# Side-chain replacements in a nanobody designed against FliS

Target, the bacterial flagellar secretion chaperone FliS: MAFRKKGLASYGEVSIQAGTAYADSVQLIQMLFDGLIDSLSAAEGQVERNEIEAKGQSLSRATRILLGLQGSLDIEKGGEIAANLADLYDYCTRRLMHANLKNDLEAIQEVKRLISEVREAWAQVPELLQQQQVASVG

Starting binder, a nanobody (VHH): QVQLVQSGGGLVQAGGSLRLSCAASVRLSDLLMIGWYRQAPGKQRELVADIIAGSIINYADSGKGRFTISRDNAKNTVYLQMNRLKPEDTAVYYCHAEDARSLGDEAWGQGTQVTVSS

Backbone model:
Amino acid sequence: MAFRKKGLASYGEVSIQAGTAYADSVQLIQMLFDGLIDSLSAAEGQVERNEIEAKGQSLSRATRILLGLQGSLDIEKGGEIAANLADLYDYCTRRLMHANLKNDLEAIQEVKRLISEVREAWAQVPELLQQQQVASVG
Amino acid sequence: QVQLVQSGGGLVQAGGSLRLSCAASVRLSDLLMIGWYRQAPGKQRELVADIIAGSIINYADSGKGRFTISRDNAKNTVYLQMNRLKPEDTAVYYCHAEDARSLGDEAWGQGTQVTVSS
């Protein structure tokens, strides 16, 4: 599943134009992605080293961060993009529950790949909004 | 660096209640997570409850239904209300936070003793 960068930038624009709280939310969401990827990378290595209890702690942290990402979504203003993100986060949560139960390295790697795609697109939102802002004034 | 200052705690009889407080040196909205851990003698430190991204509340099973985490954003403070306390709740309770602006920067409060007598 790949997210279109323009669609994600439009979602970020709506959030920022609705108020300054949404600008803080974009920055916080970027930090949630970073924390999530950090937890998944730790779990990856821990599974590879057969550190099962540490892996459980890392996946638990990852799952709590996913709940935060899901709770940050504005379904009413975000439309189809927010709905697609909600589905993705729900899928990722279920995959990590499976990975934790089965020590499934491939499931961890799948979630890491999916989240990395969204994070990469989200990292470009501030720049794309600046380009839209200049076009709007001009 | 985030600093956490705890208050509350003490000795209480089984069935009683206590409220713990934790004041942060930054806005609660600047924290990825903030919550409570506890450590009984000879045991590992364990999560009790936390608030993730200012909105998502998570409870460990040991205190679910008896403990309530809440916050006062104007005071940058989180609370742990502990009801129907049991001797097994006896532990040092620690406030814990992770700074959303600097991942990996954790802060721990000084700890407060909670002792529940039978």
């Amino acid at each position: 599943m790949a997210f279109r960068k323009k669609g994600l930038a439009s979602y970020g624009e709506v959030s920022i134009q609705a108020g300054t709280a949404y600008a803080d939310s974009v920055q916080l969401i970027q930090m949630l992605f970073d924390g999530l990827i950090d937890s998944l990378s730790a779990a990856e290595g821990q599974v590879e080293r057969n550190e099962i209890e540490a892996k459980g702690q890392s996946l638990s942290r990852a799952t709590r961060i996913l709940l935060g990402l899901q709770g940050s979504l504005d379904i009413e203003k975000g439309g189809e993009i927010a709905a697609n993100l909600a589905d993705l986060y729900d899928y990722c949560t279920r995959r990590l529950m499976h990975a934790n139960l089965k020590n499934d390295l491939e499931a961890i790697q799948e979630v890491k790949r999916l989240i990395s795609e969204v994070r990469e697109a989200w990292a470009q939102v501030p720049e794309l909004l600046q380009q839209q802002q200049v076009a709007s004034v001009g | 660096q985030v600093q956490l200052v705890q208050s509350g705690g003490g000795l209480v009889q089984a069935g009683g209640s206590l409220r713990l407080s934790c004041a942060a040196s930054v806005r609660l909205s600047d924290l990825l997570m903030i919550g409570w851990y506890r450590q009984a003698p000879g045991k590992q430190r364990e999560l009790v409850a936390d608030i993730i991204a200012g909105s998502i509340i998570n409870y460990a099973d040991s205190g679910k239904g008896r403990f309530t985490i809440s916050r006062d954003n104007a005071k940058n403070t989180v609370y742990l209300q502990m009801n129907r306390l049991k001797p097994e709740d006896t532990a040092v309770y620690y406030c814990h936070a992770e700074d959303a602006r600097s991942l990996g920067d954790e802060a721990w409060g000084q700890g407060t003793q909670v002792t529940v007598s039978s």

The site lay on helices of FliS. One stretch contributed D24, Q27, L28, M31, L32, D34, G35 and D38, and another contributed E53, R61, R64, I65, L67, G68 and G71. The surface thus mixed aliphatic side chains and glycines with acidic groups and arginines.

Residues were numbered sequentially along each chain, without an antibody numbering scheme. All structures and outcomes came from structure prediction, and none from an experiment. Each trial made one or more replacements in the current lead, the best design up to that point, and was compared with it. The first lead was the starting nanobody, which could not be placed on FliS with confidence.

## 1. A53->E

Binder A53, a small CDR2 residue with no reliably assigned contacts, was replaced with glutamate, adding length and a negative charge. The variant scored below the current lead and was discarded. Its position on FliS was also uncertain, so no particular contact accounted for the drop.

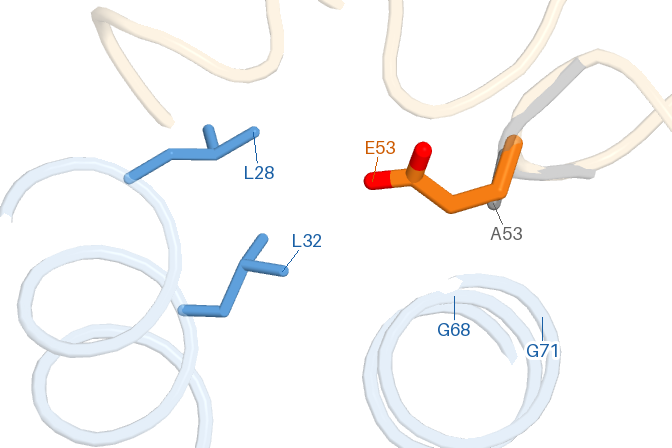
A53->E, with the old binder laid onto the new pose, showing the old side chain in gray, the new one in orange and target L28, L32, G68 and G71 in blue. Only one of the repeated predictions is pictured each time, with dashes for its possible hydrogen bonds; the discussion ignores those that don't recur across predictions.

## 2. L32->R

In CDR1, binder L32, whose target partners were undetermined, became arginine. This design scored below the starting nanobody and was not kept. No dependable pose emerged. A charged group may have been a poor substitute for the leucine's nonpolar surface, although the model could not show this.

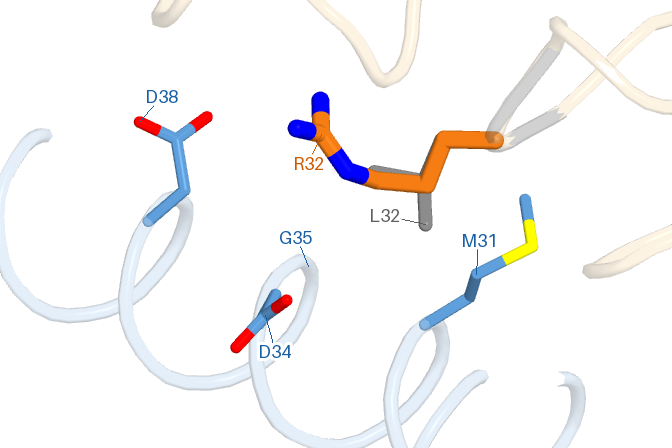
Binder L32->R with target M31, D34, G35 and D38, the old binder superposed on the new pose.

## 3. I52->T and R101->K

Binder I52 in CDR2 became threonine, and R101 in CDR3 became lysine; neither had established contacts. Together the replacements scored below the current lead, and the placement stayed unresolved. Threonine preserved the branched shape and lysine the positive charge, but the cost could not be assigned to either.

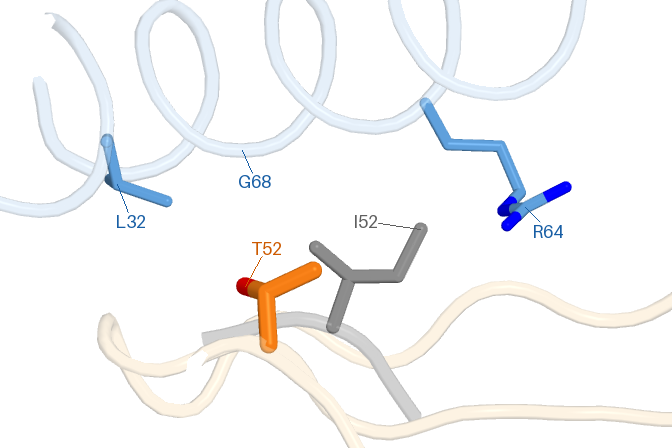
Close-up of I52->T with target L32, R64 and G68.

## 4. I52->D and L103->Y

Two aliphatic binder residues without defined partners were exchanged, I52 for a charged aspartate and CDR3 L103 for an aromatic tyrosine. The starting design remained the lead, as the pair scored below it. The modelled complex was too uncertain to suggest which change mattered.

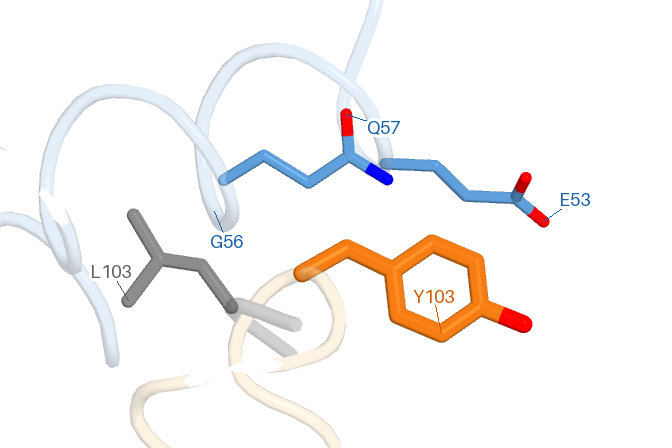
L103->Y with target E53, G56 and Q57, the old binder overlaid on the new pose.

## 5. L32->V and R101->W

Binder L32 was shortened to valine, while R101 gave up its charge for the large ring system of tryptophan. What the original residues touched was unknown. The combination scored below the current lead and was dropped. It had no trustworthy pose from which to read a cause.

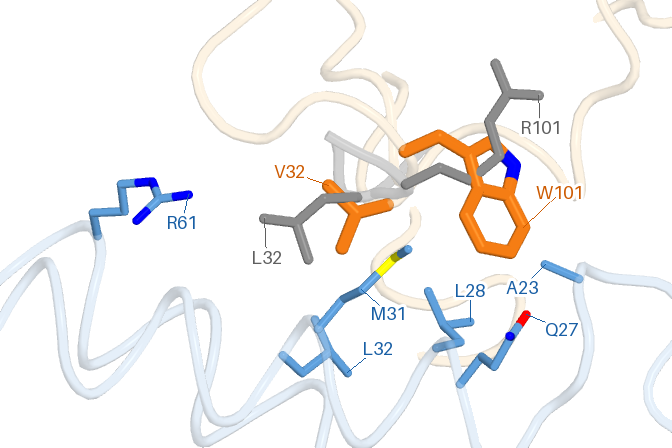
Binder R101->W and L32->V with target A23, Q27, L28, M31, L32 and R61.

## 6. A100->N and L103->S

Binder A100 and L103, both in CDR3 and both lacking assigned contacts, became asparagine and serine. The resulting design scored below the current lead, again without a settled orientation. Polar groups are costly to bury without hydrogen-bond partners, which was one possible explanation, but neither replacement was tested alone.

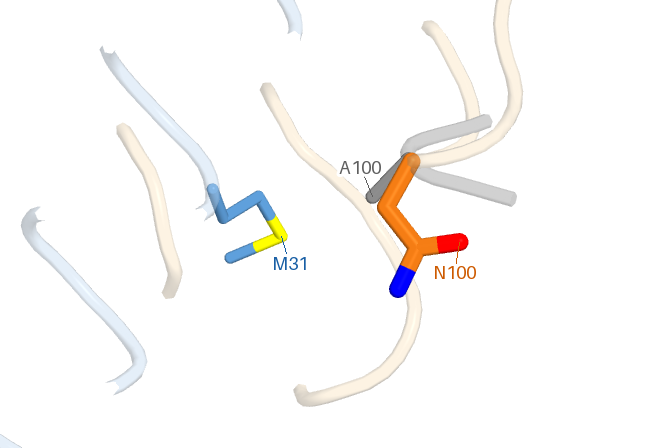
A100->N with target M31, the old binder laid onto the new pose.

## 7. I52->S

Binder I52, still without known partners, was replaced on its own with the small, polar serine. The variant scored below the starting nanobody and could not be positioned reliably. Here the loss belonged to position 52 alone, suggesting that the bulk or hydrophobicity of isoleucine was useful.

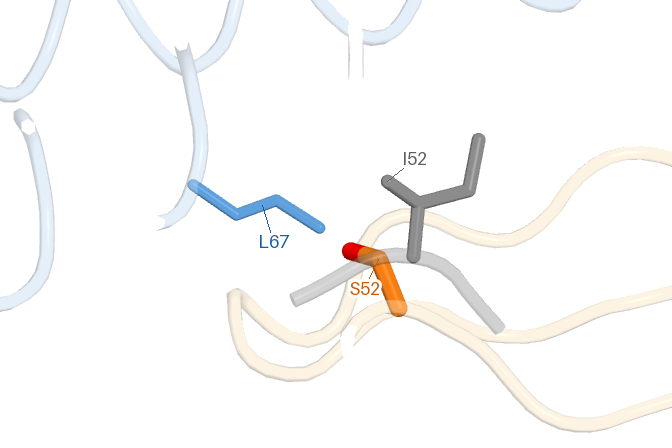
I52->S with target L67, the old binder superposed on the new pose.

## 8. I52->F

The same binder isoleucine, its contacts undefined, was changed to phenylalanine, a larger and flatter hydrophobic residue. This too scored below the current lead, and the pose remained doubtful. Taken with the serine result, it implied that position 52 was sensitive to size or shape, and that hydrophobicity alone was insufficient.

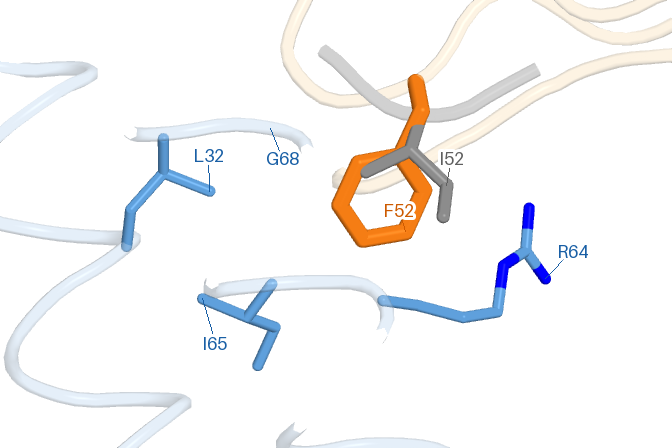
Close-up of I52->F with target L32, R64, I65 and G68.

## 9. I52->P and I56->Q

Binder I52 and I56, CDR2 isoleucines with no dependable contacts, became proline and glutamine, respectively. The double replacement scored below the current lead and was set aside. No credible placement resulted. Proline restricts the backbone and glutamine adds polarity, and either could have contributed.

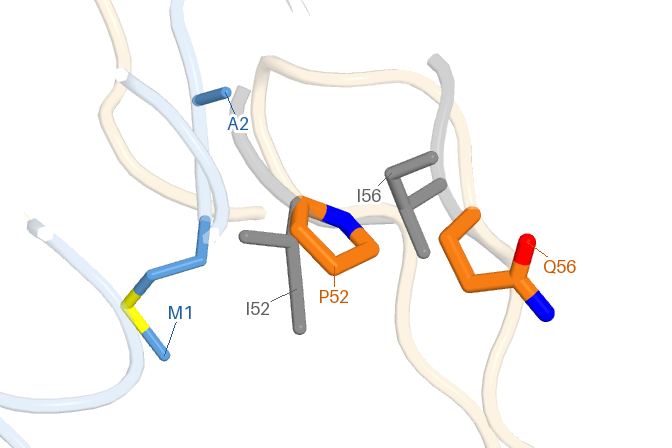
I56->Q and I52->P with target M1 and A2, the old binder overlaid on the new pose.

## 10. L103->R

Binder L103 in CDR3, whose neighbours on the target were unresolved, was replaced with arginine. The variant scored about level with the current lead, which was retained. Its pose was likewise uncertain, so the trial showed only that a positive charge here made little difference in this background.

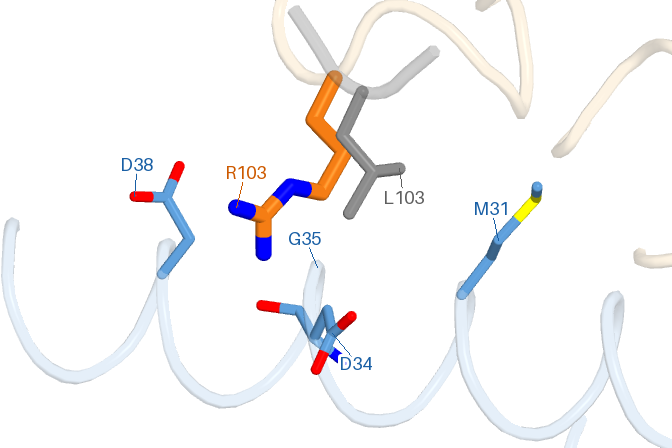
Close-up of L103->R with target M31, D34, G35 and D38.

## 11. L32->V

Binder L32, with no established partners, was changed to valine, this time with R101 left intact. The design scored below the starting nanobody and yielded no reliable complex. Since arginine had also lost ground here, the position appeared to prefer a nonpolar side chain with the reach of leucine.

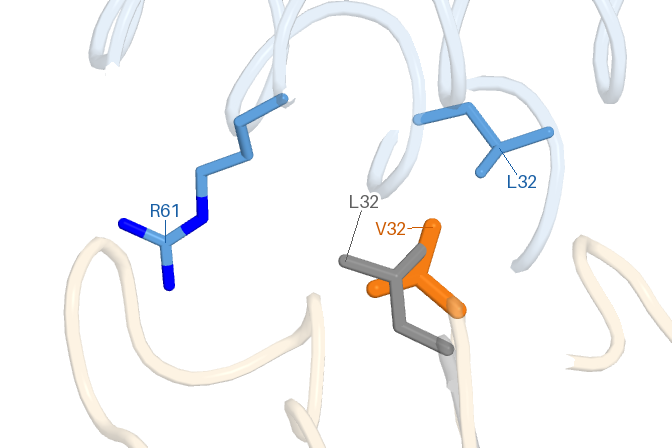
Close-up of binder L32->V with target L32 and R61.

## 12. M33->F

Binder M33 in CDR1, whose contacts were undetermined, was replaced with phenylalanine. The variant scored above the starting nanobody and became the current lead.

The nanobody now adopted a confident pose, in which F33 lay against target R61, R64 and I65. An aromatic ring is more rigid than methionine and offers a broad face to both an isoleucine and the long side chains of arginines. That fit probably helped to define one orientation on the helix. F33 was carried forward.

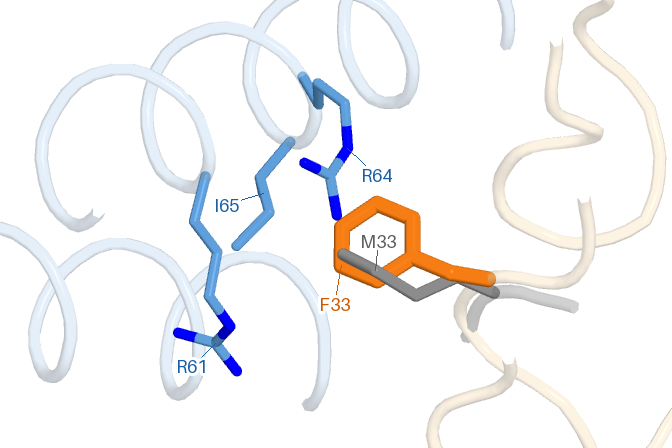
Close-up of M33->F with target R61, R64 and I65.

## 13. I56->T

Binder I56 in CDR2, which rested against target L67 and G71, became threonine. This design scored above the current lead and took its place, carrying both F33 and T56.

T56 kept the contact with target L67 but no longer reached G71. Threonine retains the branching of isoleucine while being shorter and more polar, so it may have suited a partly exposed position or allowed the loop to settle more comfortably. The contacts alone did not explain the gain.

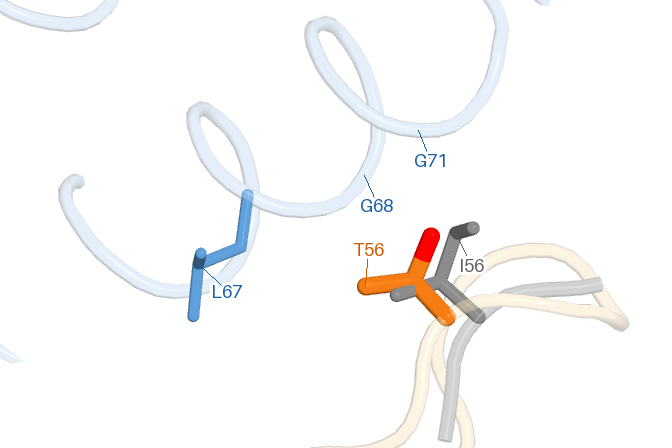
Close-up of I56->T with target L67, G68 and G71.

## 14. I52->D

In the current lead, binder I52 sat against target R64, L67 and G68. It was replaced with aspartate, now without an accompanying change. The variant scored far below the lead and was rejected.

The confident placement was lost altogether. Although an acid near target R64 might seem complementary, the surface around L67 and G68 offered little to a charged group. Aspartate probably removed nonpolar packing and imposed a cost for stripping water from its carboxylate.

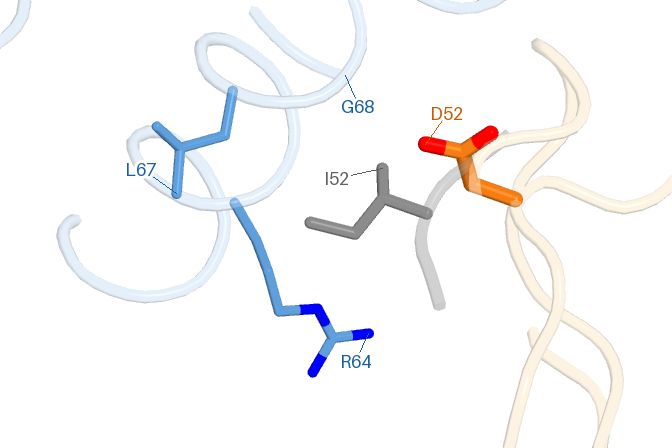
Close-up of I52->D with target R64, L67 and G68.

## 15. I52->V

Binder I52, in contact with target R64, L67 and G68, was shortened by one carbon to valine. The result scored below the current lead, so isoleucine stayed.

V52 still met target R64 and G68 but fell short of L67, suggesting that it filled the space less completely. Every design that altered position 52 had lost ground, including the single replacements with serine, phenylalanine and aspartate. A close fit to the size and aliphatic character of isoleucine was the simplest reading.

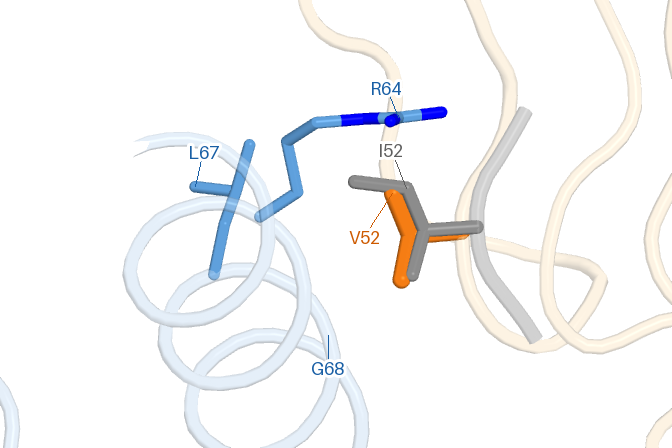
Close-up of I52->V with target R64, L67 and G68.

## 16. N58->Y and A100->G

Binder N58 in CDR2, which touched target L67, became tyrosine. At the same time A100 in CDR3, which only grazed target L28 and M31, became glycine. The pair scored far above the current lead, and both replacements joined F33 and T56 in the new lead.

Y58 lay against target R64 as well as L67, while G100 kept only a faint contact with M31. Elsewhere, binder L32 gained packing against target I65, the hydrogen bond from binder framework Y37 to target R64 disappeared, and binder I52 no longer touched target L67. Those lost contacts were evidently dispensable in this design.

The tyrosine ring plausibly covered more of the helix than asparagine could, and glycine may have given CDR3 room to adjust. Neither replacement was isolated, so the gain belonged to the pair.

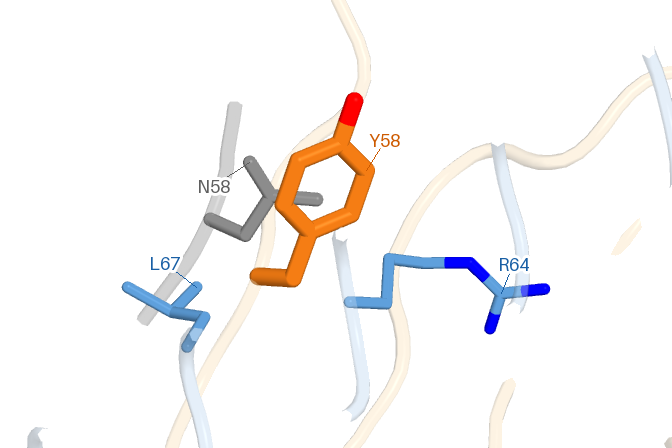
Close-up of N58->Y with target R64 and L67.

## 17. R27->Y and Y58->W

Binder R27 in CDR1, in marginal contact with target D24, became tyrosine, and binder Y58, which lay against target R64 and L67, became tryptophan. The variant scored below the current lead, and neither replacement was kept.

Y27 found no consistent partner, whereas W58 met the same target residues as the tyrosine had. Binder L32 lost its contact with target I65. The larger ring may have shifted the nanobody, or removing the arginine may have weakened a modelled attraction to D24; the trial did not distinguish these possibilities.

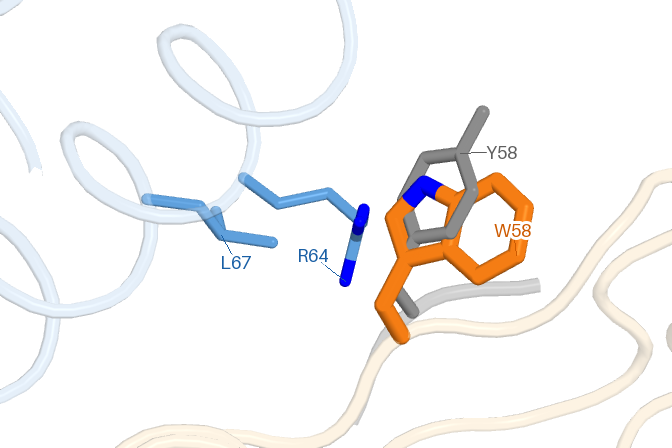
Close-up of Y58->W with target R64 and L67.

## The final design and what the predictions favored

The best design overall came from trial 16 and carried M33->F, I56->T, N58->Y and A100->G. It scored far above the starting nanobody, and its interface was predicted with confidence.

Final sequence: QVQLVQSGGGLVQAGGSLRLSCAASVRLSDLLFIGWYRQAPGKQRELVADIIAGSTIYYADSGKGRFTISRDNAKNTVYLQMNRLKPEDTAVYYCHAEDGRSLGDEAWGQGTQVTVSS

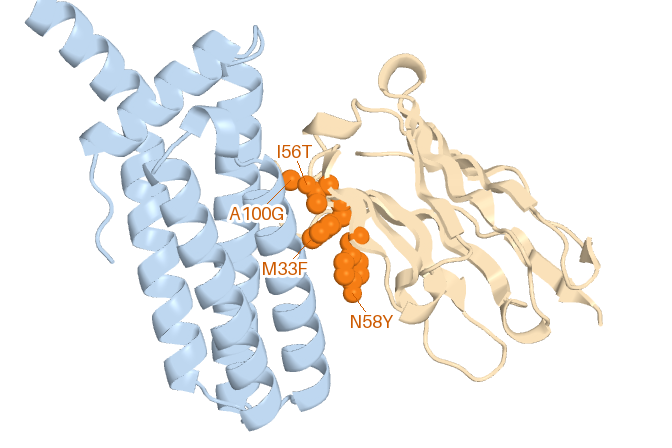
The whole final complex, with FliS in pale blue, the nanobody in pale orange and the side chains that differ from the start as orange spheres.

The modelled interface centred on the FliS helix running from R61 to G68. Binder F33 lay against target R61, R64 and I65, while binder Y58, I52 and framework L47 also gathered around R64. The target arginines were paired with acids through salt bridges, R64 with binder D50 and R61 with binder E98. Further along, binder T56 and Y58 met target L67, and binder I52 and T56 covered target G68, where the absence of a side chain allows a close approach.

On the other stretch of the site, binder A53 touched target L28 and L32, and binder L32 spanned target L32 and I65. Binder R101 formed a hydrogen bond to target Q27, and binder L103 rested over target D34, G35 and D38.

Against this target, the predictions favored an aromatic ring at binder position 33, isoleucine at 52, leucine at 32 and the compact threonine at 56, together with the combination of tyrosine at 58 and glycine at 100. The favored pose also used acidic side chains at 50 and 98, although these were never varied. The predictions disfavored arginine or valine at 32, glutamate in place of the small alanine at 53, and tryptophan at 58 combined with tyrosine at 27. They also disfavored smaller, aromatic or polar residues at 52, and most strongly an aspartate there.